Engineer: The target is the bacterial ATP synthase epsilon chain: MKFFLEIITPERLAYKDEVDMVTAPTARGIIGVLAHHVPLFTRLLDGEVKITKGSEEFFLAIGGGFMEVTKDRVSILVTRAVHARELNEVEIKKAESRARDALSRGVKGAELVEAQSLLRRTLLEMKVVRRKRLVIH

The starting design is a 74-residue minibinder: MSEIRKEFIRRLKRELRLLEEGSDELRTPRPGDPLYDVGGVFYVDPPSRPEKLTPEEAREIIKQLKKIIAEAEA

How does it sit?

Analyst: Every structure and binding effect here is computed, not measured. The binder's first helix sets Phe8 against target Ile8, Thr9, Pro10, Leu77 and Val78, with arginines reaching nearby glutamates. Its second helix covers target Phe41 and Phe66, and a short strand pairs with the backbone around target Gly32.

Engineer: In the first helix, Arg5 touches target Pro10 and pairs with Glu11; loop residue Gly40 hydrogen-bonds to target Leu34's backbone. Would R5I with G40I tighten or loosen the grip?

Analyst: Loosen it greatly, by prediction, leaving no reliable pose. Isoleucine may not suit the glycine's backbone shape, but neither substitution is isolated.

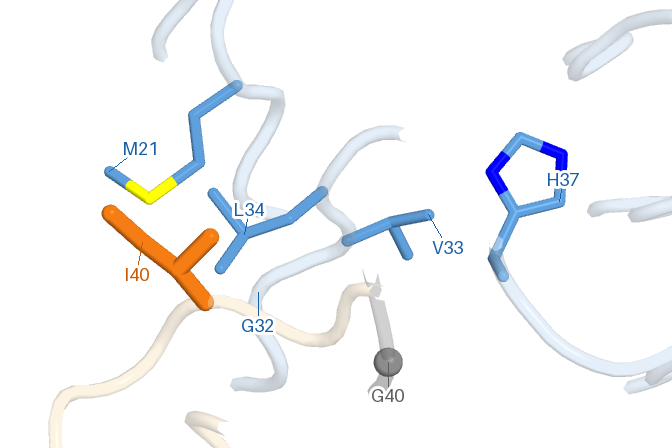
G40I overlaid on the earlier pose near target Gly32 and Leu34, with the old residue gray, the new orange and the target's blue. Throughout, dashed lines are the polar contacts of just the one model drawn; the description keeps to bonds found in a majority of the models.

Engineer: First-helix Arg11 contacts target Glu6, Ser75 and Leu77, second-helix Glu57 pairs with target Arg28, and loop residue Leu53 has no steady partner. Is R11Q, L53I and E57R better, worse or a tie?

Analyst: Far worse, as predicted, with no dependable placement. Removing the charges behind both salt bridges is a plausible cause.

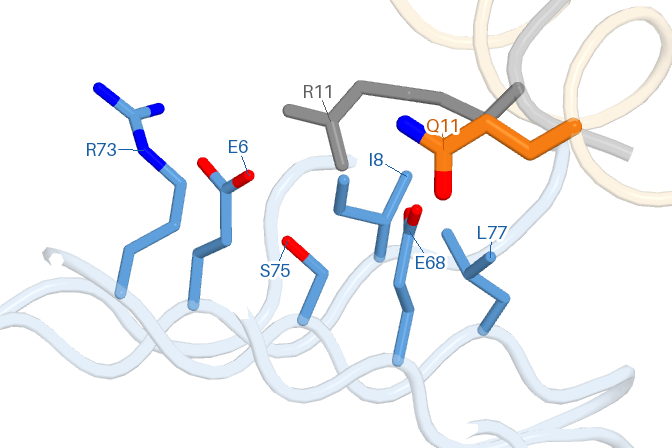
R11Q beside target Glu6, Ser75 and Leu77.

Engineer: Evaluate R5P with G39D. Arg5 meets target Pro10 and Glu11, and loop residue Gly39 bonds to target Ala35's backbone.

Analyst: Predicted affinity falls sharply, and the pose is uncertain. Proline may disturb the helix, or aspartate may strain the loop.

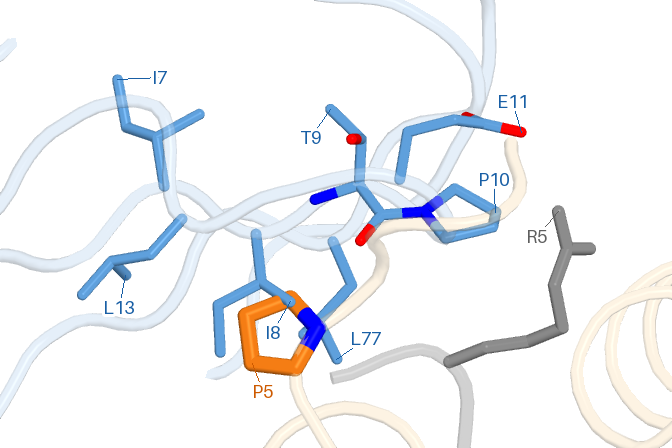
R5P overlaid on the earlier pose near target Pro10 and Glu11.

Engineer: Phe8 and Arg11 both touch target Leu77, and loop residue Leu26 meets target Phe41. Does combining F8H, R11F and L26F reduce binding?

Analyst: Yes, predicted binding drops greatly, with no trustworthy pose. Possibly polar histidine suits the hydrophobic patch poorly, while phenylalanine cannot replace arginine's salt bridge.

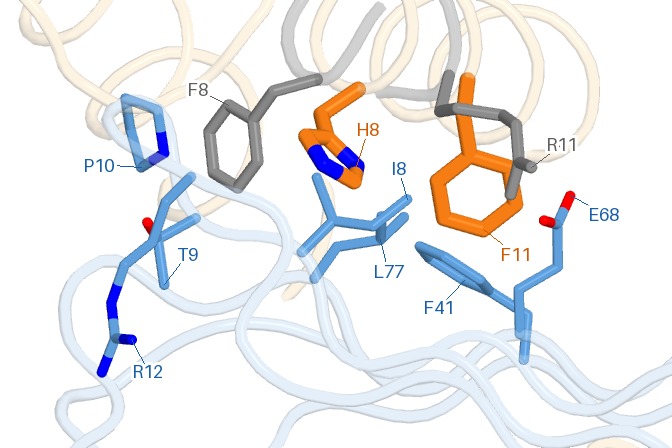
F8H and R11F overlaid on the earlier pose near target Ile8 and Leu77.

Engineer: First-helix Glu15 lies against target Phe41 and Glu68. On the second helix, Ile61 touches target Phe41 and Phe66, and Gln64 touches target Arg43. What do E15Q, I61W and Q64V do to affinity?

Analyst: Raise it, by prediction, making this the running best. Gln15 replaces like-charge repulsion with a hydrogen bond to target Glu68. Trp61 spans target Phe41, Thr42, Arg43 and Phe66, and Val64 joins it on Phe66. Charge relief and broader packing may both contribute.

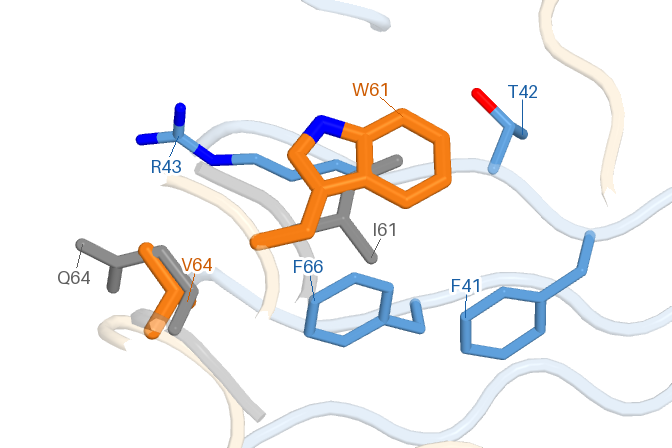
I61W and Q64V beside target Phe41, Arg43 and Phe66.

Engineer: In the loop, Val44 grazes target Gly32 and His37, while Pro47 lacks a partner. Helical Glu60 pairs with target Arg43, and Leu65 touches target Phe66. Do V44A, P47D, E60S and L65F strengthen binding over the running best?

Analyst: No, modelled binding weakens. Ser60 loses the salt bridge. Phe65 reaches target Phe41 and Phe66, but binder Trp61 and Val64 leave Phe66, suggesting crowding.

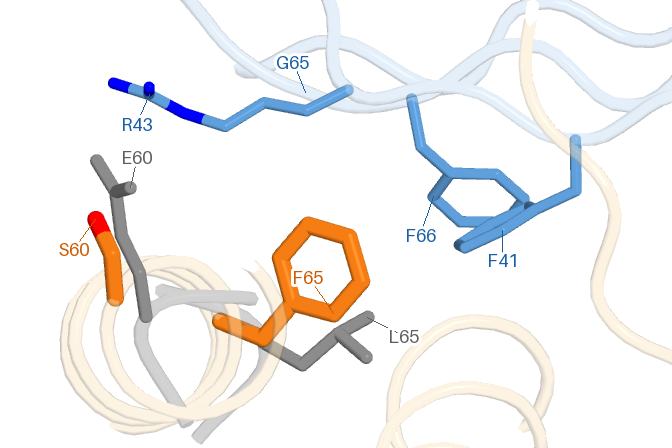
L65F and E60S beside target Phe41, Arg43 and Phe66.

Engineer: Arg5 and Glu60 pair with target Glu11 and Arg43, loop residue Arg27 brushes target Leu40 and Phe41, and second-helix Ala72 touches target Pro10. Would R5K, R27K, E60D and A72L tighten or loosen the grip?

Analyst: Loosen it, in the prediction. Lys5 and Leu72 still touch target Pro10, but both salt bridges disappear. Asp60 may be too short to reach.

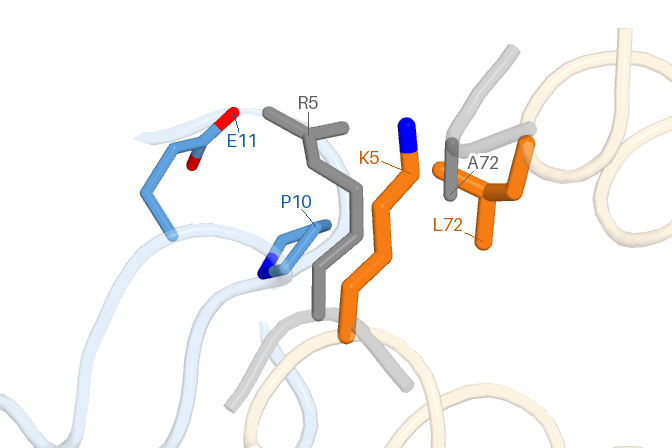
R5K and A72L beside target Pro10 and Glu11.

Engineer: First-helix Ile4 touches target Ile8 and Arg12, Phe8 fills its patch, Arg27 grazes target Leu40, and Glu57 pairs with target Arg28. How would you tag I4K, F8I, R27I and E57T?

Analyst: Predicted far worse, with no settled pose. Poorer hydrophobic packing and a lost charge pair could each matter.

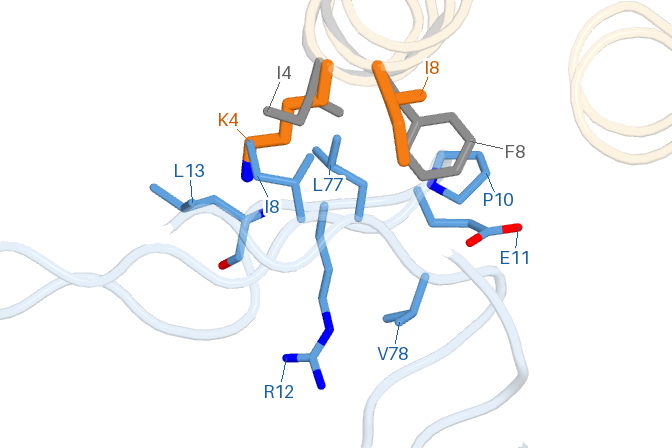
F8I and I4K beside target Ile8, Arg12 and Leu77.

Engineer: Evaluate R14N, Y43H, V64G and A72S. Helical Arg14 pairs with target Glu68, strand residue Tyr43 touches target Gly32, and Val64 and Ala72 meet target Phe66 and Pro10.

Analyst: Computed affinity decreases. Asn14 loses the salt bridge, and the other new residues only skim the target, so several small losses probably add up.

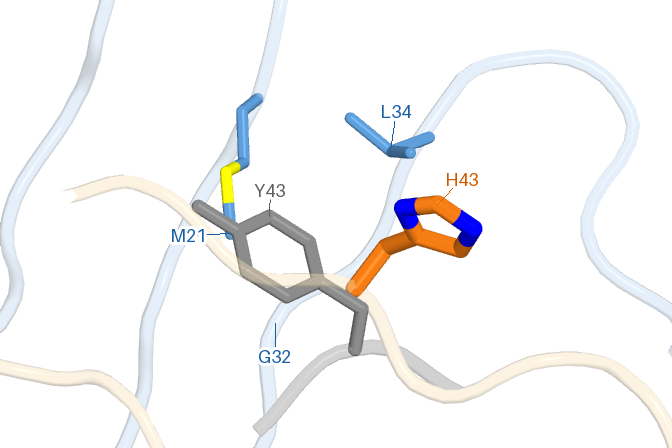
Y43H beside target Met21, Gly32 and Leu34.

Engineer: Phe8 reaches target Val78, Arg11 pairs with target Glu6, and loop residue Thr28 touches target Arg28. Does a step with F8L, R11K and T28A reduce binding?

Analyst: Yes, greatly, by prediction, and the pose shifts. Lys11 pairs with target Glu6 and Glu68, but Leu8 misses Val78, Ala28 hardly makes contact, and binder Leu12 leaves target Phe66. Preserving charge and hydrophobicity apparently isn't enough without the shape.

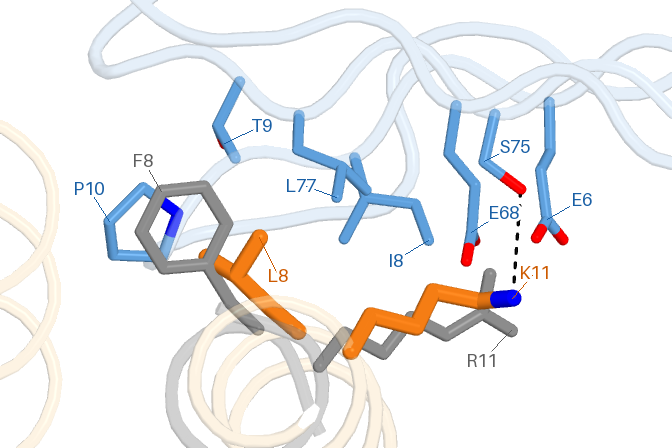
R11K and F8L beside target Glu6, Glu68 and Leu77.

Engineer: Arg5 meets target Pro10 and Glu11, while helical Glu21 and loop residues Pro47 and Pro50 lack steady partners. What do R5K, E21S, P47Y and P50I do to affinity?

Analyst: Predicted affinity stays about level, so the running best stands. Lys5 loses the salt bridge, and Ile50 gains target Val38. Either that bridge is dispensable or the new packing compensates.

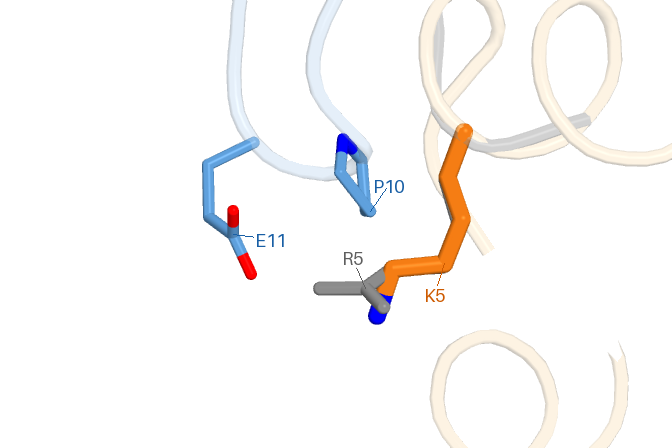
R5K beside target Pro10 and Glu11.

Engineer: Arg11 and Glu57 pair with target Glu6 and Arg28, and strand residue Phe42 shares backbone bonds with target Ile30 and Gly32. Do R11W, F42Q and E57A bring stronger binding?

Analyst: No, expected binding weakens greatly, without a credible pose. Losing both salt bridges may explain it, though the strand changes too.

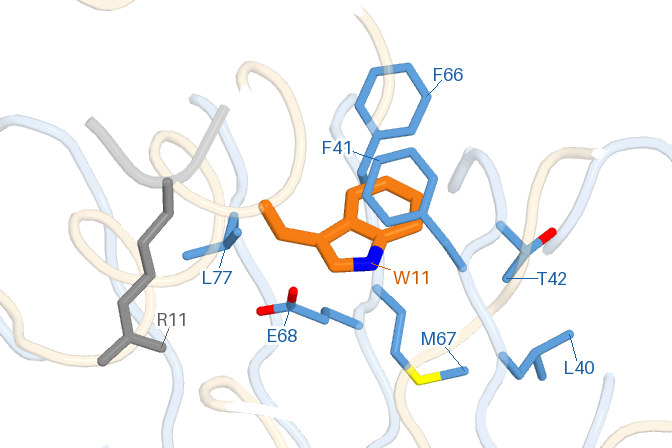
R11W overlaid on the earlier pose near target Phe66, Glu68 and Leu77.

Engineer: Phe8 sits in the patch around target Pro10 and Leu77, and strand residue Tyr36 has no steady contact. Would F8M with Y36F tighten or loosen the grip?

Analyst: Loosen it, as modelled. Met8 keeps the same partners and Phe36 gains none, but binder Arg5 loses target Glu11 and binder Leu12 loses target Phe66. The rigid ring at position 8 may seat the helix better.

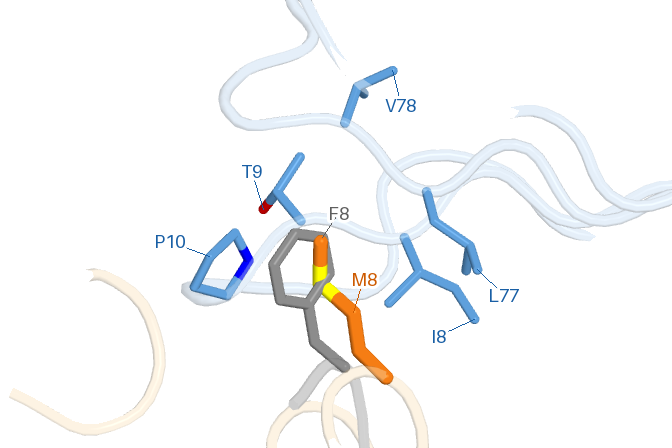
F8M beside target Ile8, Pro10 and Leu77.

Engineer: Gln15 touches target Phe41 and hydrogen-bonds to Glu68, and loop residue Pro46 touches target Val38. Is Q15Y with P46E better, worse or a tie?

Analyst: Predicted better, and both carry forward. Tyr15 keeps the hydrogen bond while lying against target Phe41, Glu68 and Leu77. Glu46 has no steady partner, but binder Pro50 takes up target Val38, and binder Thr28 bonds to target Phe41's backbone. Tyrosine's ring and hydroxyl plausibly suit this mixed surface.

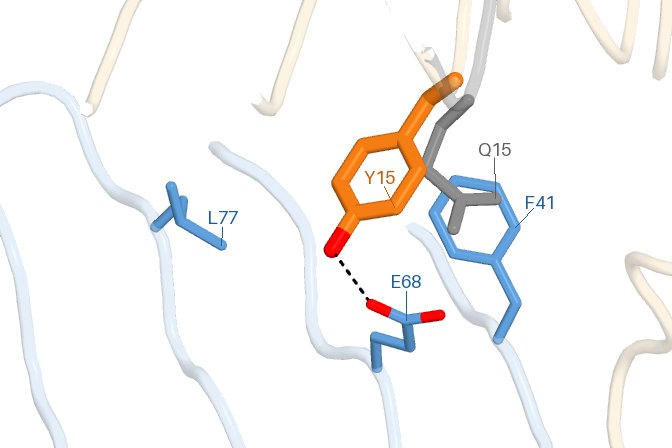
Q15Y beside target Phe41, Glu68 and Leu77.

Engineer: Evaluate G32V, D33N, D37E and P50V. Among these loop and strand positions, only Pro50 has a steady partner, target Val38.

Analyst: Predicted affinity increases, giving a new running best. Val50 keeps that contact, the others make none, and binder Ile4 gains target Leu13. The contacts don't clearly explain the gain.

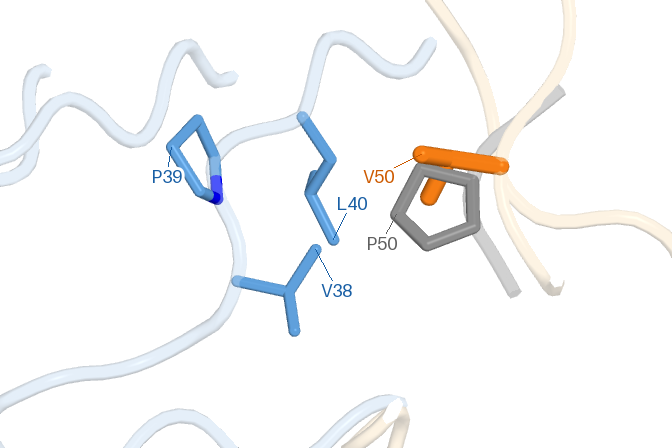
P50V beside target Val38, Pro39 and Leu40.

Engineer: Arg27 shares a backbone hydrogen bond with target Phe41, and strand residue Glu37 lacks a partner. Does R27L with E37P reduce binding?

Analyst: Yes, by prediction. Leu27 keeps the bond, and binder Glu51 even gains a salt bridge to target Arg28, so contacts don't account for it. Proline may distort the binder's strand.

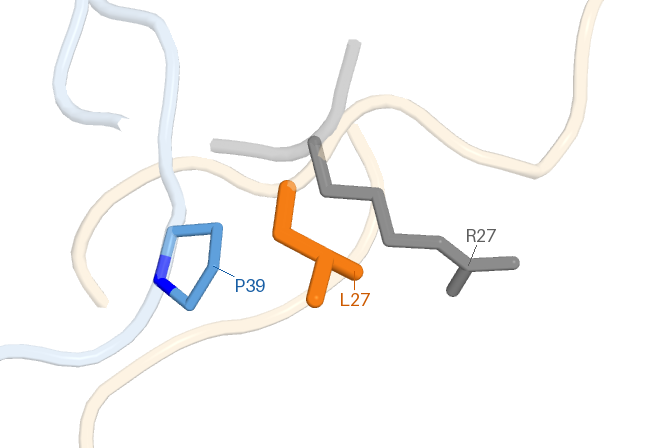
R27L beside target Pro39.

Engineer: Which design is best overall?

Analyst: The one carrying E15Y, G32V, D33N, D37E, P46E, P50V, I61W and Q64V, predicted to bind far better than the start, with a confidently modelled interface: MSEIRKEFIRRLKRYLRLLEEGSDELRTPRPVNPLYEVGGVFYVDEPSRVEKLTPEEAREWIKVLKKIIAEAEA

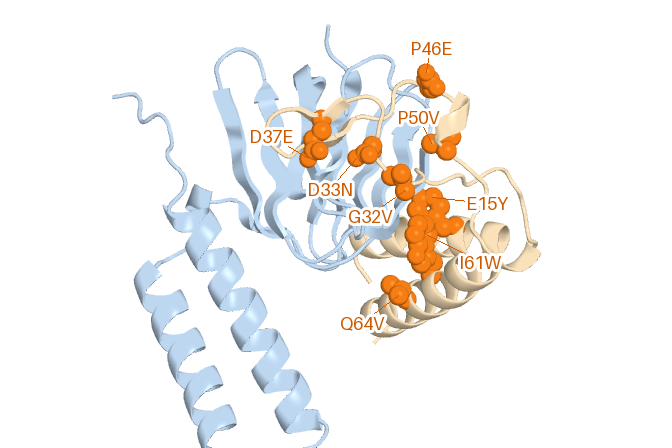
The final complex, with the target pale blue, the binder pale orange and side chains differing from the start as orange spheres.

Engineer: What does this target want from a binder?

Analyst: The predictions favor aromatic side chains at the main contacts: Phe8 on the patch around target Pro10 and Leu77, Tyr15 between target Phe41 and Glu68, and Trp61, supported by aliphatic Val64 and Leu65, over target Phe66. Around these, they favor binder Arg11, Arg14, Glu57 and Glu60 opposite target Glu6, Glu68, Arg28 and Arg43, respectively, plus backbone pairing through binder Phe42.

They disfavor variants that replace Phe8 or Arg11, put an acid at 15, shorten 60, enlarge 65 or introduce proline into a helix or strand. Because the substitutions come in groups, each single-position preference remains an inference.